# Editing a minibinder against an OmpH family protein

The target is an OmpH family outer membrane protein from Saccharospirillaceae: MTTLISPRIFVSALLAFFVSAGAMAQSSGEARIAVLDQEYVLFQSEAAKQATAELRQSFGGEERRVRQLEEEVTELRARLDADAGLLTENELTSLNLQIESKLREREELVRRLQSAQQNRRQAFLREYESVLTSVLEDIIVEQNIVLLVSAAEVIYARPELDITPLALDRFNAAIAAGNN

The starting design is a 63-residue minibinder: MTLEEAKEKYKKELKEMKENGYFKLKARYILGSSLFNNPPLPFSDDYDEYADALDEVIKEVYD

Folding the sequences together gives this model.
Amino acid sequence: MTTLISPRIFVSALLAFFVSAGAMAQSSGEARIAVLDQEYVLFQSEAAKQATAELRQSFGGEERRVRQLEEEVTELRARLDADAGLLTENELTSLNLQIESKLREREELVRRLQSAQQNRRQAFLREYESVLTSVLEDIIVEQNIVLLVSAAEVIYARPELDITPLALDRFNAAIAAGNN
Amino acid sequence: MTLEEAKEKYKKELKEMKENGYFKLKARYILGSSLFNNPPLPFSDDYDEYADALDEVIKEVYD
Repeated sequence: MTTLISPRIFVSALLAFFVSAGAMAQSSGEARIAVLDQEYVLFQSEAAKQATAELRQSFGGEERRVRQLEEEVTELRARLDADAGLLTENELTSLNLQIESKLREREELVRRLQSAQQNRRQAFLREYESVLTSVLEDIIVEQNIVLLVSAAEVIYARPELDITPLALDRFNAAIAAGNN
Repeated sequence: MTLEEAKEKYKKELKEMKENGYFKLKARYILGSSLFNNPPLPFSDDYDEYADALDEVIKEVYD
């Protein structure tokens, strides 16, 4: 009859293997670095496209007037060039005053459009900043990201580090779910 | 500036950036940030068209 080997030796060997394997596997495979273009996510989103459509509804008339004024100035300048030797001093002065008046109106409309665009940008940031933060927190946890760097601060990153497309898709989905 | 003029401007700038060693991520950030902070006029109806055009040209140049 063979006597069995001491169970104390068997238990000690198994414990050593588990500790070594577990520690090395966890420490070597989990840290991730990622890069994000936040402006791209915010302003290429479906929500940003909707905000632009709303702005167009409010200011489309002014934008069409800017284009019309540009065409009118172009026509008046072409007349000055074509007829310069045929126009009296009074006619030249009158055409230049018309051009100046149209350019002043254009500049005023452009200032209003620029102000409206800046106000849209600010309102959009206030409305959606918390949604973007929540989306990024989820991605950071899911991918075990230990450092997320802005594209503004990056000279180079490999394309697989760029989470911008993923963040955009998640941002769009989060807004769509919240609108229901 | 027209949408086609904007596409040609973006293409020229992106080709110059690529030739100067700019990677796609950085070129997209530089031009995208410029567009978002100083969009062209008349633009309130067309802003998204310029943004989509930039994306299209980035893919064309950097494929």

The site spans helical target residues, including Glu39, Tyr40, Gln44, Lys49, Arg56 and Gln117, and a stretch from Ala151 to Tyr156. The binder meets it mainly through its second and third helices and the loop between them.

All structures are models, and each edit's effect on binding is calculated, not measured. Every round edits the current lead, the best design so far, and is compared with it.

## Round 1

Problem: What does Ala51Gly do in the binder's third helix?

Solution: It is predicted to be very helpful and becomes the current lead. Ala51's backbone hydrogen-bonds to target Gln44, which glycine only grazes. In the binder's loop, Leu41 gains packing against target Glu63 and Val66, while Pro42 trades Glu63 for Gln114. Removing the methyl group may let the binder settle differently.

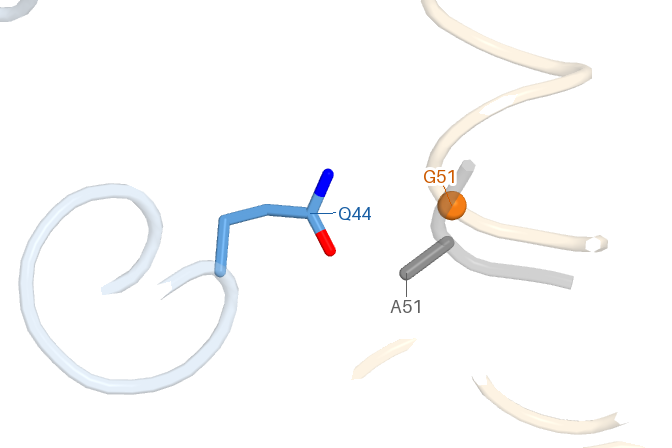
Ala51Gly beside target Gln44, with the old side chain gray, the new one orange and target residues blue. Throughout, dashed lines are the polar contacts of just the one model drawn; some don't hold up in repeat predictions, and the text doesn't count them.

## Round 2

Problem: How do Lys26Arg, Arg28Lys and Gly51Lys fare together?

Solution: The prediction is very harmful, with no reliable binding pose. In the lead's second helix, Lys26 hydrogen-bonds to target Ala152's backbone, and Arg28 engages target Tyr40, Asp162 and Thr164. Both swaps keep the charge but change hydrogen-bonding geometry, while Lys51 adds bulk. Their effects cannot be separated.

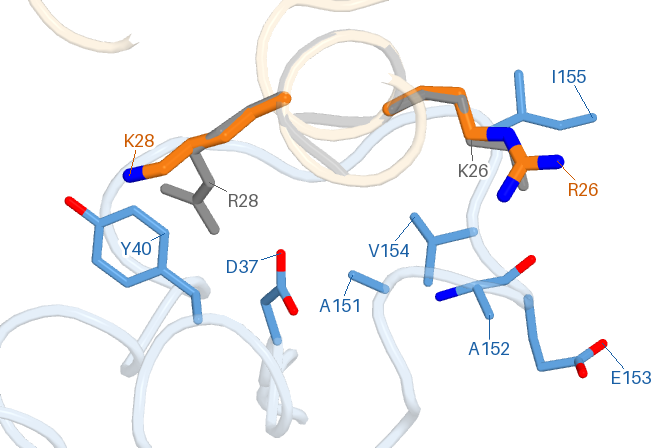
Lys26Arg and Arg28Lys, overlaid on the earlier pose near target Asp37, Tyr40 and Ala152.

## Round 3

Problem: Does Lys9Tyr, in the first helix, matter?

Solution: This edit is predicted to be very harmful. Neither residue steadily touches the target, although binder Asp45 loses its packing on target Arg56. The contacts do not explain so large an effect.

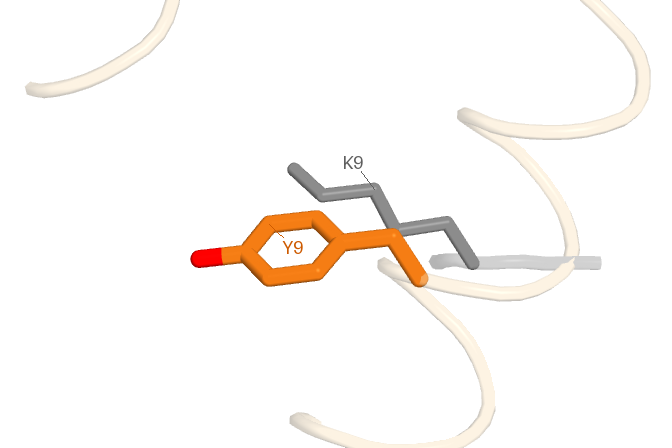
Lys9Tyr, with no target residue near enough to draw.

## Round 4

Problem: What follows from Asp48Thr in the third helix?

Solution: It is predicted to be harmless, without improving on the lead, and is not kept. Both residues lean on target Lys49, suggesting that a negative charge is dispensable here. Elsewhere, the binder gains hydrogen bonds to target Glu63 and Gln44 but loses Leu41's packing.

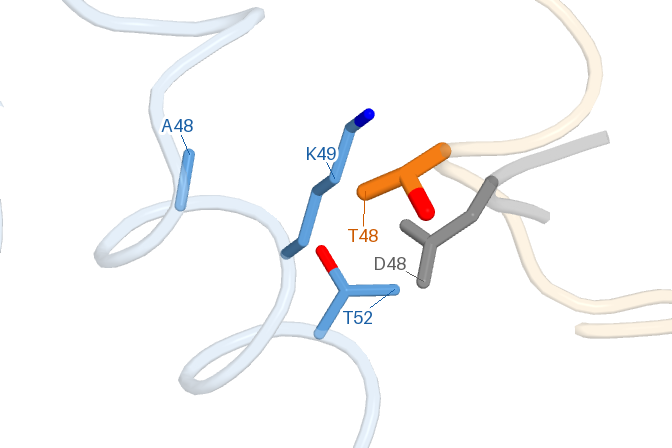
Asp48Thr with target Ala48, Lys49 and Thr52.

## Round 5

Problem: What happens with Asn38Gly, Leu41Asp and Gly51Met?

Solution: Together they are predicted to be very harmful, and no dependable pose emerges. In the lead's loop, Asn38 has no steady partner, while Leu41 rests on target Glu63 and Val66. Aspartate could repel Glu63, glycine could loosen the loop, or methionine could crowd position 51.

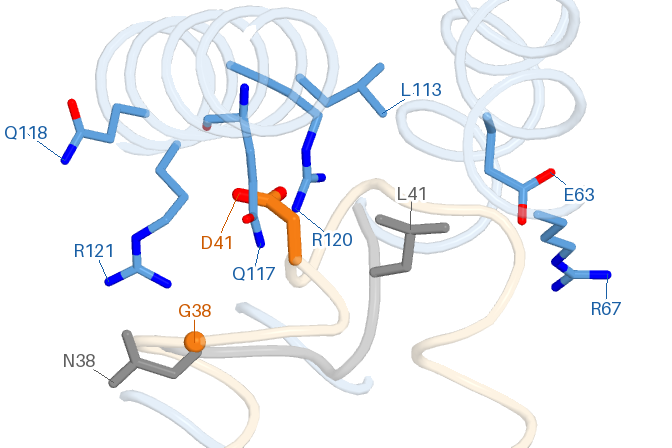
Leu41Asp and Asn38Gly, overlaid on the earlier pose near target Glu63, Arg67 and Gln117.

## Round 6

Problem: How does the binder respond to Phe23Tyr, in the loop before its second helix?

Solution: The added hydroxyl is predicted to be harmful. Either ring lies against target Ile155 and Tyr156, but binder Asp45 loses its salt bridge to target Arg56, and Asp48 leaves target Lys49. The local contacts offer no clear cause.

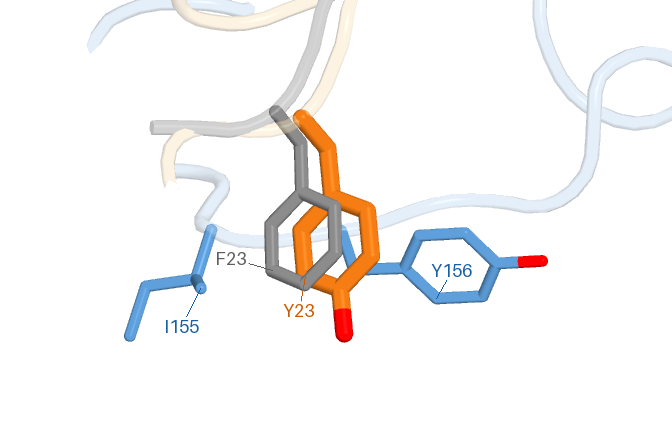
Phe23Tyr against target Ile155 and Tyr156.

## Round 7

Problem: What comes of combining Phe36Tyr, Asp45Phe and Asp48Thr?

Solution: The combination is predicted to be helpful and becomes the current lead. In the second helix, Tyr36 keeps packing on target Glu39, Phe43 and Gln44, leaves Tyr40, and adds a hydrogen bond to Gln44. In the loop, Phe45 gives up aspartate's salt bridge with target Arg56 but nestles among Leu55, Arg56, Phe59, Leu113 and Gln117, a fairly hydrophobic patch suited to an aromatic ring. Thr48 touches target Ala48 and Lys49.

The pose shifts, costing Leu41's packing and Arg28's salt bridge to target Asp162. Asp48Thr alone changed little, so the aromatic edits probably contribute, though neither is isolated.

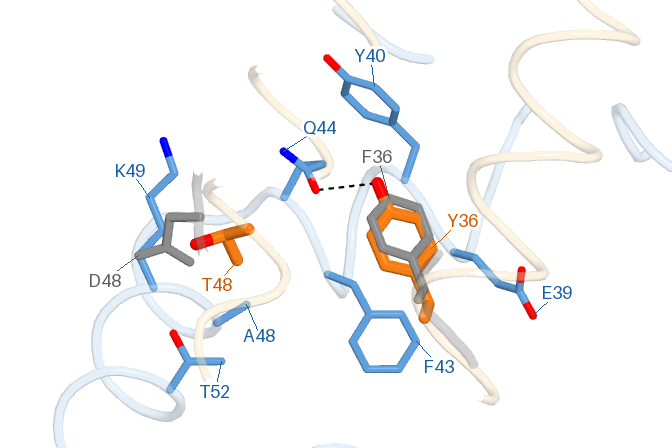
Phe36Tyr and Asp48Thr with target Glu39, Phe43, Gln44, Ala48 and Lys49.

## Round 8

Problem: What is the effect of Tyr36His?

Solution: Histidine is predicted to be harmful. It still packs on target Glu39 and Phe43, and makes hydrogen bonds to Glu39 and, through its backbone, Arg121. However, it loses tyrosine's packing and hydrogen bond with Gln44, perhaps because its smaller ring falls short.

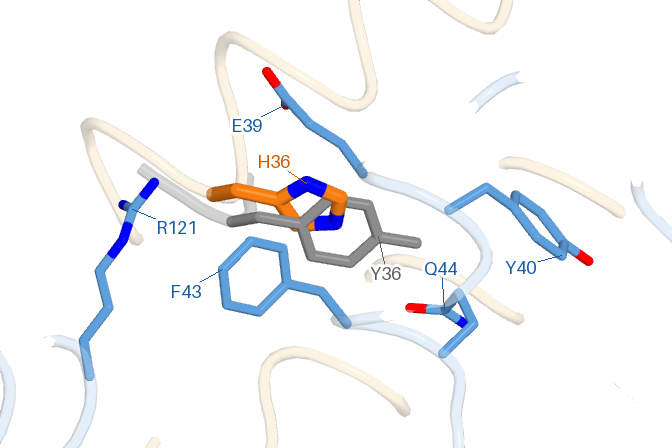
Tyr36His among target Glu39, Tyr40, Phe43, Gln44 and Arg121.

## Round 9

Problem: How does Tyr29His play out in the second helix?

Solution: The swap is predicted to be harmless, and the lead stands. Histidine covers target Ala151 and Ala152 as tyrosine does, and adds a hydrogen bond to Asp37 for no net gain. Either ring seems adequate over these small side chains.

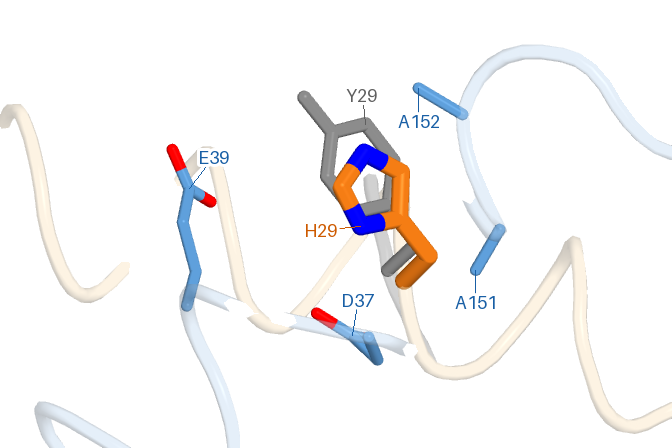
Tyr29His near target Asp37, Glu39, Ala151 and Ala152.

## Round 10

Problem: What does Ser34Glu change in the same helix?

Solution: Predicted to be harmless but no better, it is set aside. Neither residue has a steady target partner. Binder Phe45 loses contact with target Arg56, Phe59 and Leu113, while binder Phe43 picks up Leu113, possibly compensating.

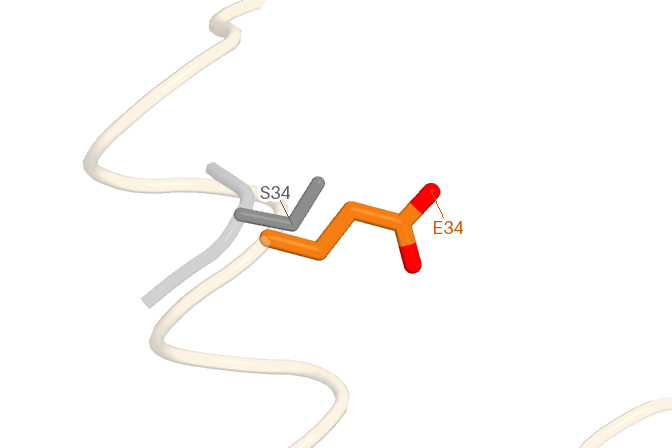
Ser34Glu, with no target residue in drawing range.

## Round 11

Problem: How does the loop take Asp46Asn?

Solution: The edit is predicted to be harmless, leaving the lead in place. Aspartate packs on and hydrogen-bonds to target Thr52, whereas asparagine bonds to Arg56. One polar contact apparently substitutes for another, even though binder Phe45 and Tyr47 each lose a packing partner.

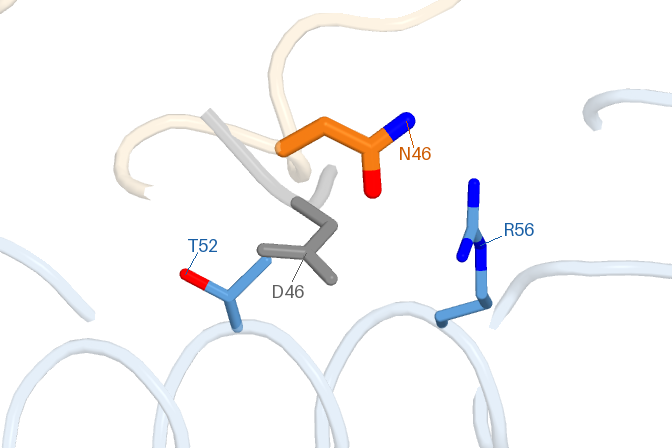
Asp46Asn with target Thr52 and Arg56.

## Round 12

Problem: What do Phe23Ser, Leu25Ile and Tyr29His do jointly?

Solution: The set is predicted to be harmless, with no advantage to carry forward. Ser23 keeps touching target Tyr156 and replaces ring packing on Ile155 with hydrogen bonds to the backbones of Ile155 and Ala157. Ile25 adds target Val35 and Asp162 to leucine's Ala151 contact, and His29 again bonds to target Asp37. These gains may offset the missing phenyl ring.

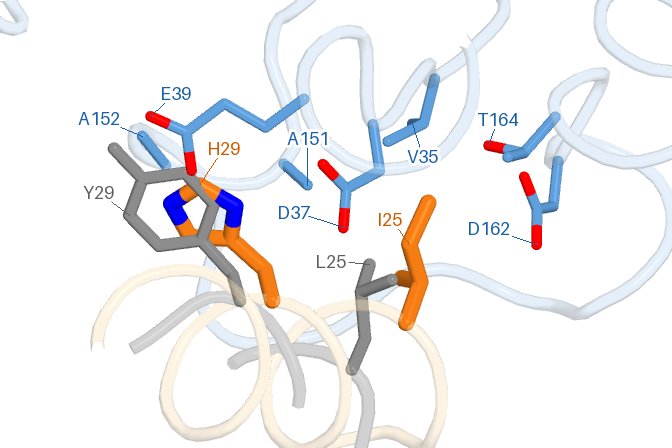
Leu25Ile and Tyr29His near target Val35, Asp37, Ala151, Ala152 and Asp162.

## Round 13

Problem: What results from Leu25Val, Lys26Glu and Tyr36Trp?

Solution: The three are predicted to be very harmful together. The shorter Val25 merely brushes target Ala151, where leucine packs. Glu26 rests on target Ile155, losing lysine's hydrogen bond to the Ala152 backbone. Trp36 packs broadly but lacks tyrosine's bond to target Gln44. Any of these losses could matter, and Arg28's new salt bridges to target Asp37 and Asp162 do not rescue the design.

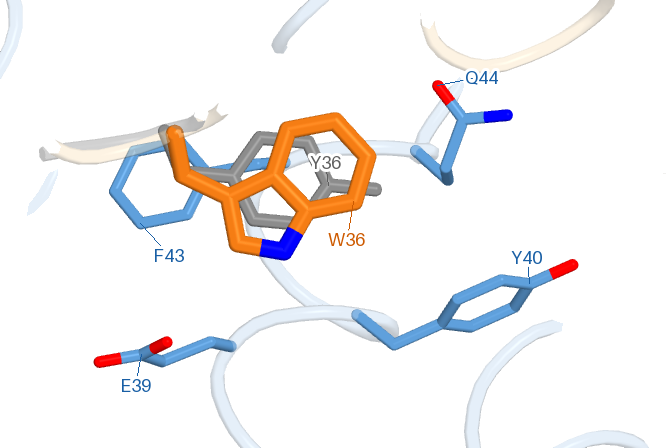
Tyr36Trp among target Glu39, Tyr40, Phe43 and Gln44.

## Round 14

Problem: Does Asp55Asn make a difference in the third helix?

Solution: Removing this charge is predicted to be harmful. Both residues pack on and hydrogen-bond to target Tyr40, but binder Tyr36 loses its bond to target Gln44, and Tyr47 leaves target Thr52. A carboxylate may accept Tyr40's hydrogen bond more strongly and so steady the neighboring contacts.

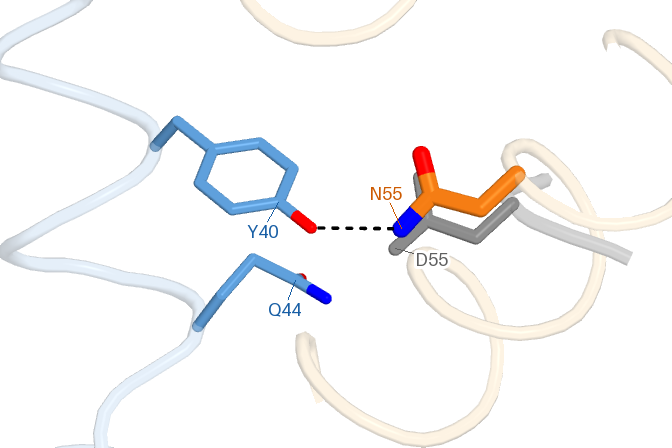
Asp55Asn beside target Tyr40 and Gln44.

## Round 15

Problem: How do Phe23Tyr, Ser33Gly and Phe45Tyr perform as a group?

Solution: They are predicted to be harmful. Tyr23 keeps phenylalanine's contacts, while Gly33 loses serine's hydrogen bond to target Glu39. Tyr45 retains target Arg56 and Leu113 and gains Glu63, but leaves Leu55, Phe59 and Gln117. Its hydroxyl may suit the hydrophobic patch poorly, although Phe23Tyr, unfavorable alone earlier, could account for the result.

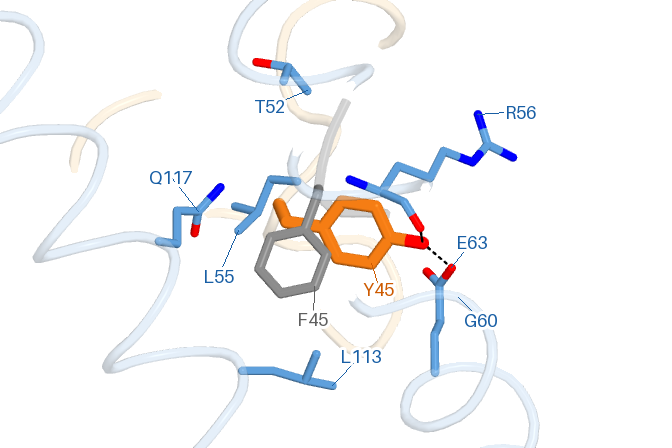
Phe45Tyr near target Leu55, Arg56, Glu63, Leu113 and Gln117.

## Round 16

Problem: What is the result of Tyr29Gly, Tyr36Leu and Tyr47Ile?

Solution: This is predicted to be very harmful, leaving no trustworthy pose. In the lead, Tyr29 covers target Ala151 and Ala152, Tyr36 engages target Glu39, Phe43 and Gln44, and Tyr47 packs on target Phe43 and Thr52. Removing all three rings probably sacrifices too much packing, and glycine may also weaken the second helix.

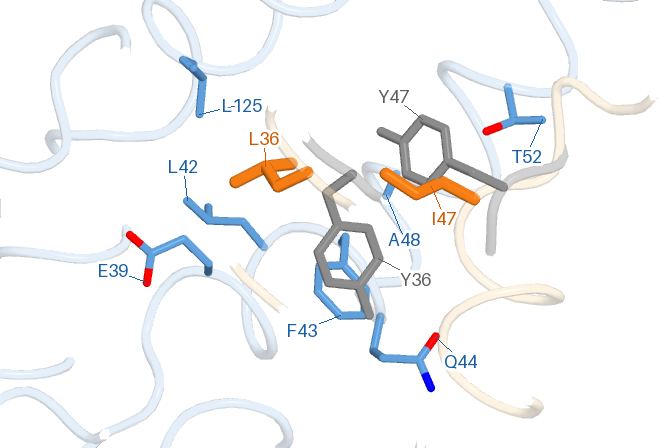
Tyr36Leu and Tyr47Ile near target Glu39, Phe43, Gln44 and Thr52.

## What this target wants

The best design comes from round 7. It carries Phe36Tyr, Asp45Phe, Asp48Thr and Ala51Gly, and is predicted to bind much better than the start.

Its sequence is: MTLEEAKEKYKKELKEMKENGYFKLKARYILGSSLYNNPPLPFSFDYTEYGDALDEVIKEVYD

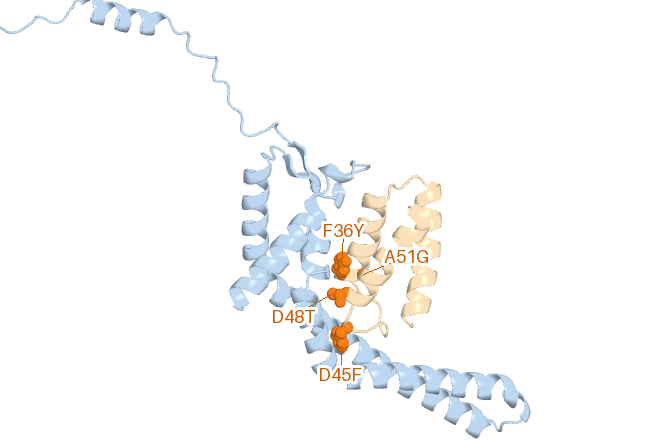
The final complex, with the target pale blue, the binder pale orange and changed side chains as orange spheres.

The predictions favor an aromatic center: binder Tyr36 against target Glu39, Phe43 and Gln44, Phe45 in the patch formed by target Leu55, Phe59 and Leu113, and Tyr47 against target Phe43 and Thr52. Around it, they favor tiny Gly51 and negatively charged Asp55 beside target Tyr40. The preferred design also keeps the hydrogen bonds from Lys26 to target Ala152 and from Ser33 to target Glu39, though neither is tested alone.

There is more latitude at binder position 29 (tyrosine or histidine), 34 (serine or glutamate), 46 (aspartate or asparagine) and 48 (aspartate or threonine).

The predictions argue against tyrosine at binder positions 9 and 23, histidine at 36 and asparagine at 55. Bulky residues at 51, glutamate at 26 and removal of the interface tyrosines also look risky, but that evidence comes only from combined edits.